The target, an ABM domain-containing protein: MLGPRHRRARDGVAFAVVIEVDNSREDPEEGRRGLREELLPVLRGLPGFQSAQLMAAHERGLGFACVVFATREQAEELAGWFTVGAVIRPGVTVVRNEVIEVVASA

The starting design, an 80-residue minibinder: MFYVIFLLLYLASKMSPEDLLAFIELLKNDPEAFEEMAELFGLEDEEEKEVFRSILSNAEAHVRRKIRRERRRRRRRRRR

Computed backbone of the complex, before any changes:
């Protein structure tokens, strides 16, 4: 067995949900709280969840999420909640939503 | 104020799709239930409530698609 640091990319293929939102009207601190305290715990409980990067540059009106799952189907299940054009809370609109193969990760 | 969509994601992880659909339909069709949930989420004005209704409609569509997919899978498994 290789050491603990060998939790690199798995042998199988993984799939990311890549979501971009316009958050230009969102209060930045409330946005960060919602991502940290509400969304991330839910994501960790989803079937096939592997990792998430939840990113924001509120001064540019940009929110971005990359959430990785073991299978395309599991990724598509999450993606189905975030229809492009949907307002997911006042001041936050989904701009882009894609399910993409992860070819390498660290 | 809570993110309504994140609660629905949470509920989806804990309930059958059929039970979740029934809950969403209750909120869409019963004004008293809708107002109680709006109060719990801290929704203060009609713009926020309209966003809540939009989220419920999108969630209903998604959950109905999930139910159809699961029914197809169950039929395929039984034939094998």
């Amino acid at each position: 067995m290789l050491g603990p640091r060998h939790r690199r990319a798995r042998d199988g293929v993984a799939f990311a949900v890549v979501i971009e939102v316009d958050n230009s009207r969102e209060d930045p601190e409330e946005g960060r709280r919602g991502l940290r305290e509400e969304l991330l715990p839910v994501l960790r409980g989803l079937p096939g969840f592997q990792s998430a990067q939840l990113m924001a540059a509120h001064e540019r009106g940009l929110g971005f999420a990359c959430v990785v799952f073991a299978t395309r189907e599991q990724a598509e299940e999450l993606a189905g909640w975030f229809t492009v054009g949907a307002v997911i809370r006042p001041g936050v609109t989904v701009v882009r939503n894609e399910v993409i193969e992860v070819v390498a990760s660290a | 104020m809570f993110y309504v969509i994140f609660l629905l994601l949470y509920l989806a992880s804990k309930m059958s799709p059929e039970d979740l659909l029934a809950f969403i339909e209750l909120l869409k069709n019963d004004p008293e239930a809708f107002e109680e949930m709006a109060e719990l989420f801290g929704l203060e004005d009609e713009e926020e409530k309209e966003v809540f209704r939009s989220i419920l409609s999108n969630a209903e569509a998604h959950v109905r698609r999930k139910i159809r997919r699961e029914r197809r899978r169950r039929r395929r498994r039984r034939r094998r």

The target site has a hydrophobic middle, formed by helical residues Leu39, Val42, Leu78 and Trp81 and loop residues Phe82, Val87, Ile88 and Pro90. Charged residues, including Arg25, Glu38, Glu77 and Arg89, lie alongside. The binder meets this surface mainly through its N-terminal loop and helices 1 and 4.

All structures and binding effects described here are computed, and none is measured. Each mutant is made from, and compared with, the best design so far, called the working design.

## Mutant 1: position 6

With p.Phe6Leu in helix 1, the binder is predicted to bind worse. Leucine still lies against target Glu38 and Leu39, but binder Tyr3 loses its backbone hydrogen bond to Glu38, and binder Ala12 leaves target Trp81. The larger ring may help seat this whole stretch.

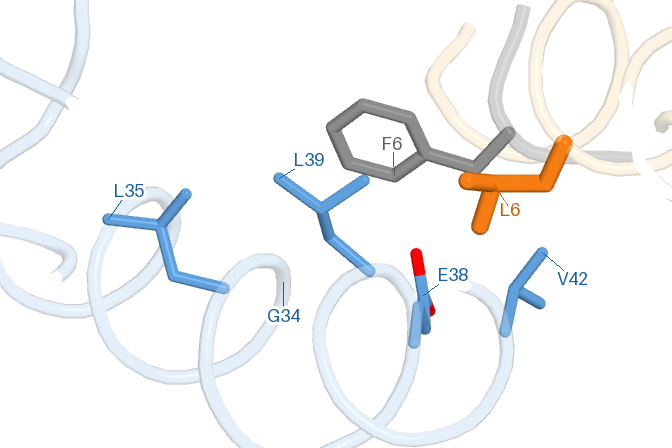
Binder p.Phe6Leu, with the old side chain gray, the new one orange, and target residues, including Glu38 and Leu39, blue. Throughout, dashed lines are the polar contacts of just the one model drawn; the text follows the consensus of the predictions, so the two can differ.

## Mutant 2: positions 5, 9 and 20

Together, p.Ile5Arg, p.Leu9Ile and p.Leu20Thr come out behind in the prediction. Binder Arg5 trades contact with target Ile88 for hydrogen bonds to the Trp81 and Val87 backbone. Binder Ile9 adds target Leu46 and Phe82, while Thr20, in binder helix 2, lets go of Trp81. The lost hydrophobic contacts may outweigh the gains, though no replacement is isolated.

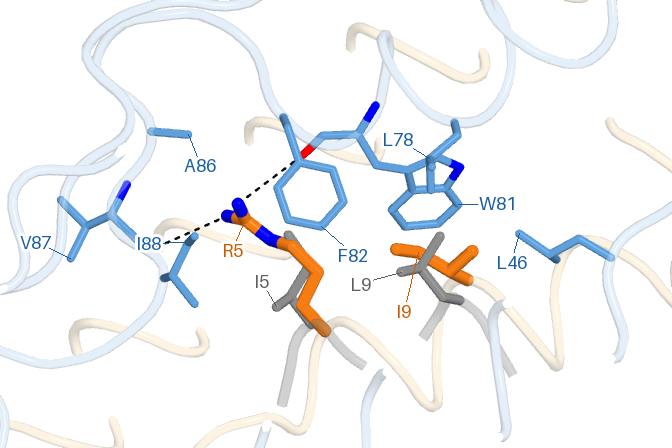
Binder p.Leu9Ile and p.Ile5Arg, with target Leu46, Trp81, Phe82 and Ile88.

## Mutant 3: positions 48, 51 and 55

The helix 4 replacements p.Glu48Ile, p.Val51Leu and p.Ile55Val leave this mutant far behind in the prediction. Binder position 48 still only grazes target Pro90, Leu51 shifts from Pro90 to target Ile88, and the shorter Val55 no longer reaches Ile88. The Tyr3 backbone bond and binder Glu47's salt bridge to target Arg25 also go, suggesting a disturbed fit.

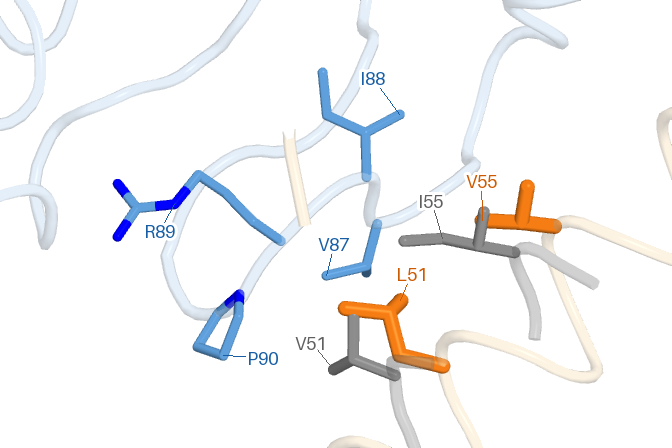
Binder p.Val51Leu and p.Ile55Val, with target Val87 through Pro90.

## Mutant 4: position 4

The p.Val4Pro mutant is predicted to bind better and becomes the working design. Neither residue makes lasting contact with the target, although binder Glu47 now meets target Pro90. Proline restricts the backbone and often suits the start of a helix, so it may steady helix 1.

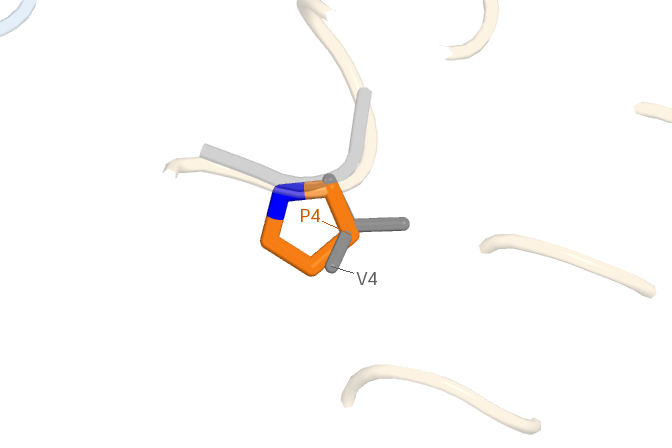
Binder p.Val4Pro, with no target residue near enough to draw.

## Mutant 5: position 8

After p.Leu8Phe in helix 1, predicted binding is worse. Both side chains rest on target Trp81, and binder Glu47 loses its contact with target Pro90. The contacts explain little here, but pairing aromatic rings brings no automatic gain.

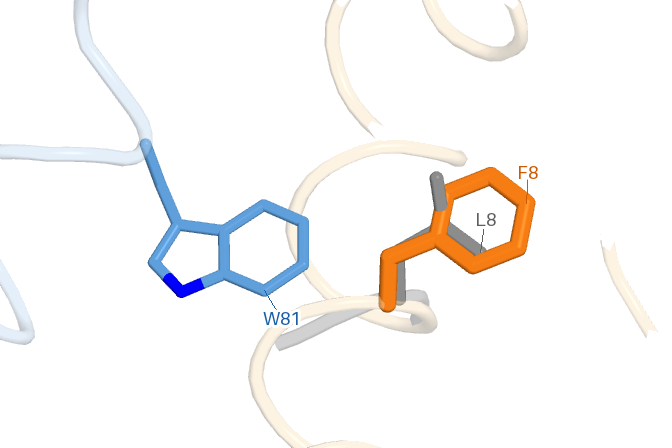
Binder p.Leu8Phe beside target Trp81.

## Mutant 6: positions 2, 3 and 9

The combination of p.Phe2Ile, p.Tyr3Ile and p.Leu9Met comes out ahead in the prediction, and all three join Pro4 in the working design. In the binder's loop, Ile2 draws back from target Glu38. Binder Ile3 gives up tyrosine's hydrogen bonds to target Glu26 and Arg89, yet keeps the backbone bond to Glu38 and stays against Gly34, Glu38 and Arg89. Binder Met9 exchanges target Leu78 for Phe82.

Elsewhere, binder Phe6, Glu47 and Val63 part from target Phe82, Pro90 and Trp81, respectively. Flexible methionine may suit its aromatic surroundings, but the credit belongs to the set.

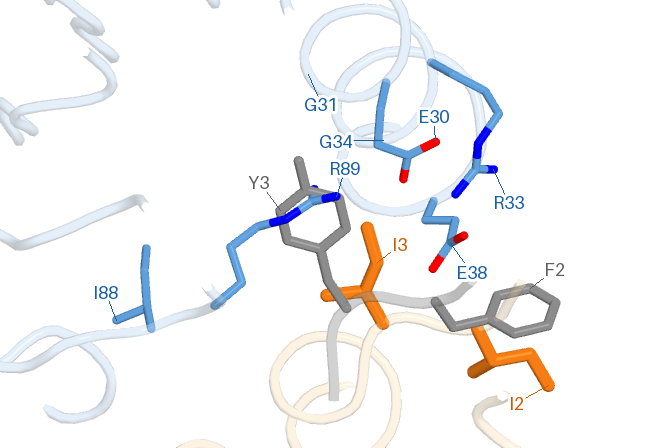
Binder p.Tyr3Ile and p.Phe2Ile, with target Gly34, Glu38 and Arg89.

## Mutant 7: position 5

The prediction puts p.Ile5Val behind the working design. Valine, a carbon shorter, keeps target Phe82 but misses Ile88. Despite gains elsewhere, binder Ile55 also loses Ile88, and Ile3 loses target Gly34. Isoleucine's reach probably helps hold the target loop against the binder.

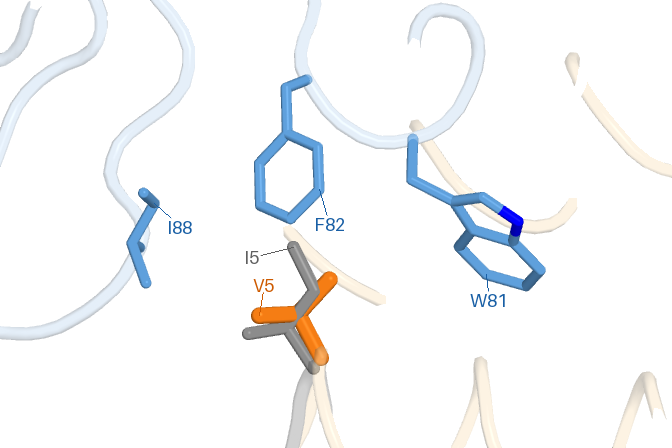
Binder p.Ile5Val, with target Trp81, Phe82 and Ile88.

## Mutant 8: positions 3, 47 and 55

Carrying p.Ile3Leu, p.Glu47Lys and p.Ile55Leu, the binder is predicted to bind far worse. Its Leu3 retains the backbone bond but no longer nestles against target Gly34 and Glu38. Binder Lys47 loses a faint contact with the like-charged target Arg25, while Leu55 keeps target Ile88. Altered branching at position 3 is one plausible cause.

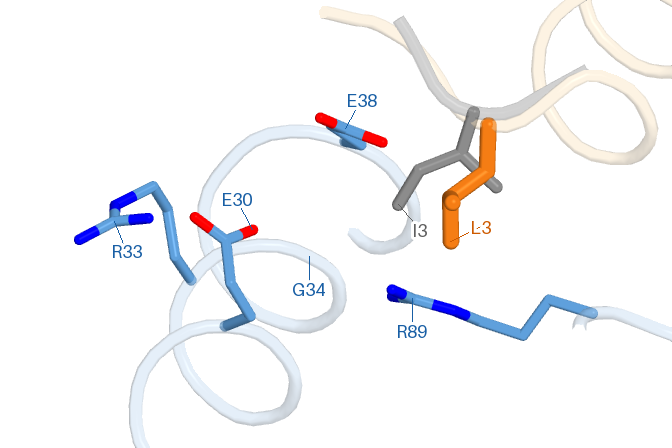
Binder p.Ile3Leu, with target Gly34, Glu38 and Arg89.

## Mutant 9: position 48

Predicted binding is about unchanged by p.Glu48Ala, which is not carried forward. Alanine only brushes target Pro90, where glutamate makes fuller contact, and binder Tyr10 leaves target Val42. Neither contact seems essential.

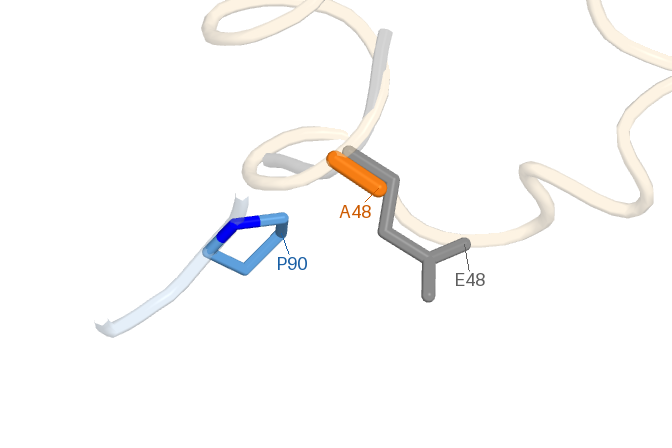
Binder p.Glu48Ala beside target Pro90.

## Mutant 10: position 59

In helix 4, p.Ala59Ile comes out behind in the prediction. Either residue touches target Trp81, but binder His62 now loses its hydrogen bonds and packing with target Glu77. The extra bulk may push that part of the helix away.

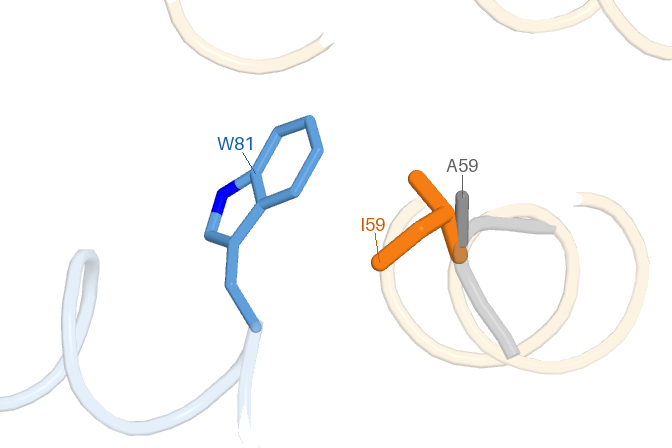
Binder p.Ala59Ile beside target Trp81.

## Mutant 11: positions 55, 62 and 65

The mutant with p.Ile55Leu, p.His62Lys and p.Arg65Tyr is predicted to bind worse. Binder Lys62 forms a salt bridge with target Glu77 but lacks histidine's hydrogen bond to Trp81. Binder Leu55 only skims target Ile88, Tyr65 finds no stable partner, and Leu20 leaves Trp81. The new charge pair apparently cannot make up for these losses.

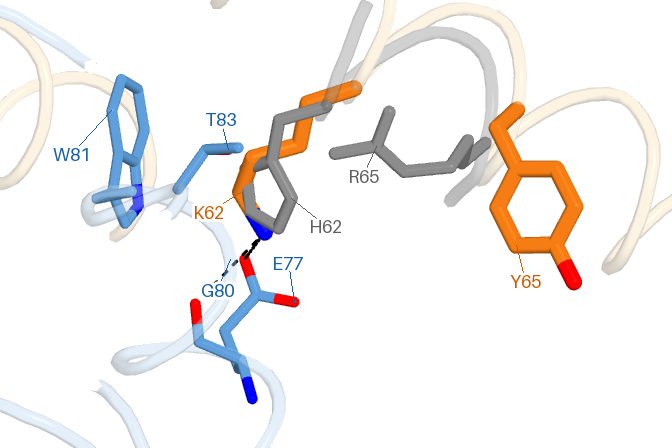
Binder p.His62Lys and p.Arg65Tyr, with target Glu77, Gly80 and Trp81.

## Mutant 12: positions 6, 47 and 62

Combining p.Phe6Tyr, p.Glu47Arg and p.His62Ala puts the binder behind in the prediction. Its Tyr6 adds target Gly34, which binder Ile3 loses, and Arg47 stays clear of the target. Binder Ala62 cannot make histidine's hydrogen bonds to target Glu77 and Trp81, a likely cost that this mutant does not isolate.

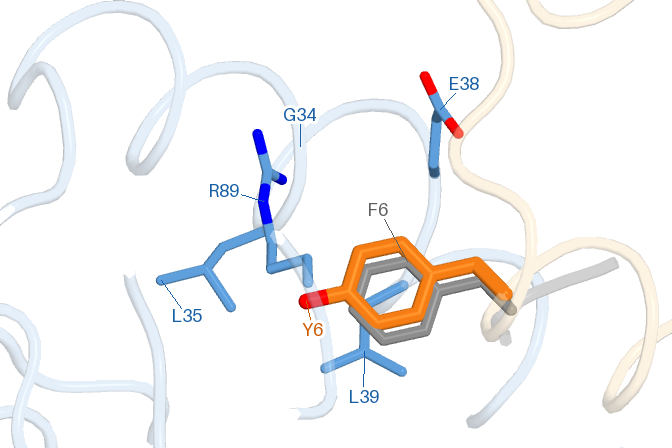
Binder p.Phe6Tyr, with target Gly34, Glu38 and Leu39.

## Mutant 13: positions 9, 55 and 66

With p.Met9His, p.Ile55Leu and p.Lys66Asn, predicted binding is far worse. The binder's placement is too uncertain to read new contacts. Chemistry suggests that polar histidine suits target Val42, Trp81 and Phe82 less well than methionine, and neutral asparagine cannot keep lysine's salt bridge to target Glu77.

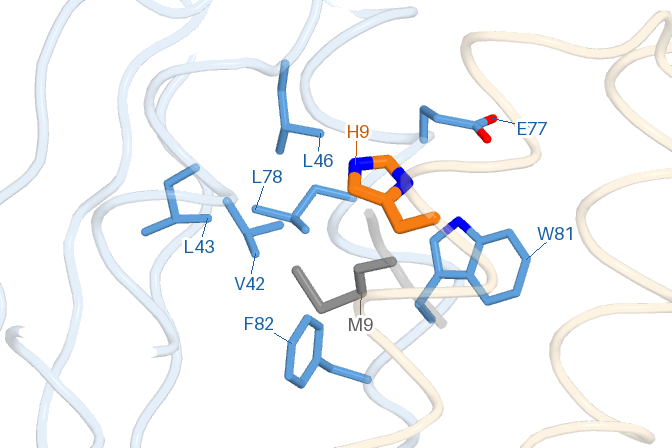
Binder p.Met9His, with target Val42, Trp81 and Phe82.

## Mutant 14: position 47

The p.Glu47Met mutant comes out about level in the prediction, so the working design stands. Methionine swaps a glancing contact with target Arg25 for a closer one with Pro90, while binder Leu20 leaves target Trp81. The negative charge appears dispensable.

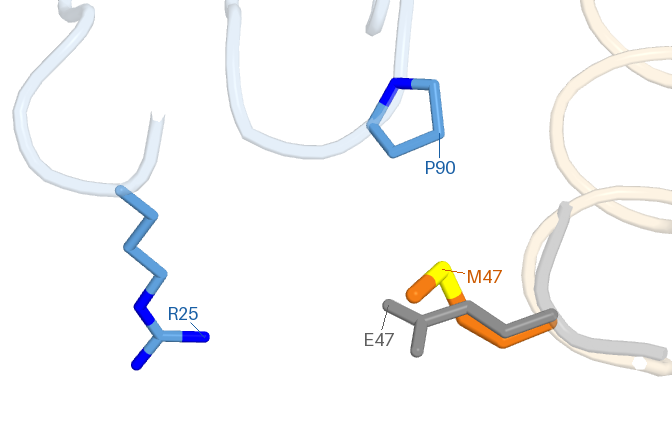
Binder p.Glu47Met, with target Arg25 and Pro90.

## Mutant 15: position 51

On its own, p.Val51Arg falls far behind in the prediction. Valine sits against target Val87, Arg89 and Pro90, whereas arginine keeps only Pro90. Binder Ile3 and Ile55 also lose target Gly34 and Ile88, respectively. A long, positive side chain probably fits poorly beside Arg89.

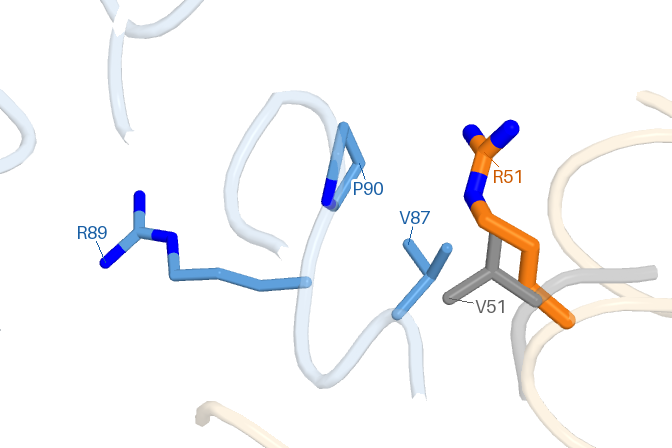
Binder p.Val51Arg, with target Val87, Arg89 and Pro90.

## Mutant 16: position 8

The p.Leu8Gly mutant is predicted to bind far worse. Glycine retains little of leucine's contact with target Trp81, and binder Ile3 and Ile55 again lose target Gly34 and Ile88. Removing the side chain likely uncovers the tryptophan and may also loosen helix 1.

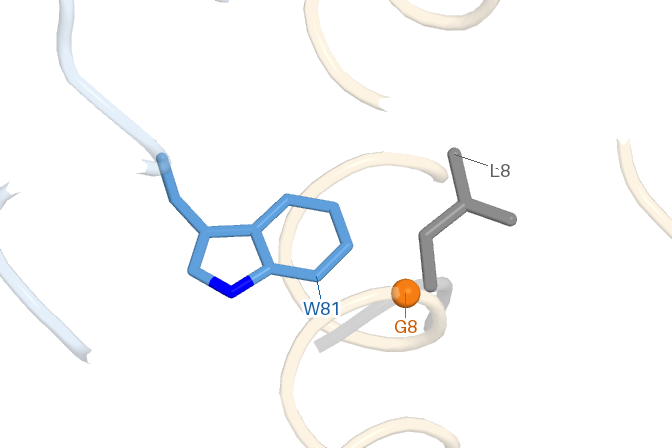
Binder p.Leu8Gly beside target Trp81.

## The final design and what the target wants

The best design comes from mutant 6: MIIPIFLLMYLASKMSPEDLLAFIELLKNDPEAFEEMAELFGLEDEEEKEVFRSILSNAEAHVRRKIRRERRRRRRRRRR

It carries p.Phe2Ile, p.Tyr3Ile, p.Val4Pro and p.Leu9Met. Its interface is modelled with confidence, and it is predicted to bind far better than the starting design.

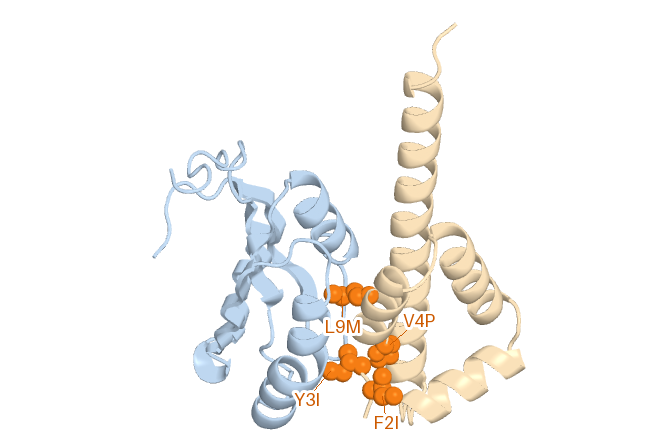
The final complex, with the target pale blue, the binder pale orange, and side chains that differ from the start as orange spheres.

The predictions favor closely fitted hydrophobic side chains: binder Leu8, Met9 and a small Ala59 around target Trp81; binder Ile5, Val51 and Ile55 along the target's Phe82 to Pro90 loop; and binder Ile3 and Phe6 beside target Glu38. They also favor proline at binder position 4, and retain binder His62 and Lys66 as polar partners for target Glu77. The evidence for positions 3, 9, 55, 62 and 66 comes only from combined replacements.

Binder positions 47 and 48 tolerate methionine and alanine, respectively. The predictions argue against shrinking positions 5, 6 or 8, enlarging positions 8 or 59, and placing arginine at position 51. Throughout, they favor preserving the hydrophobic fit over trading it for new polar contacts.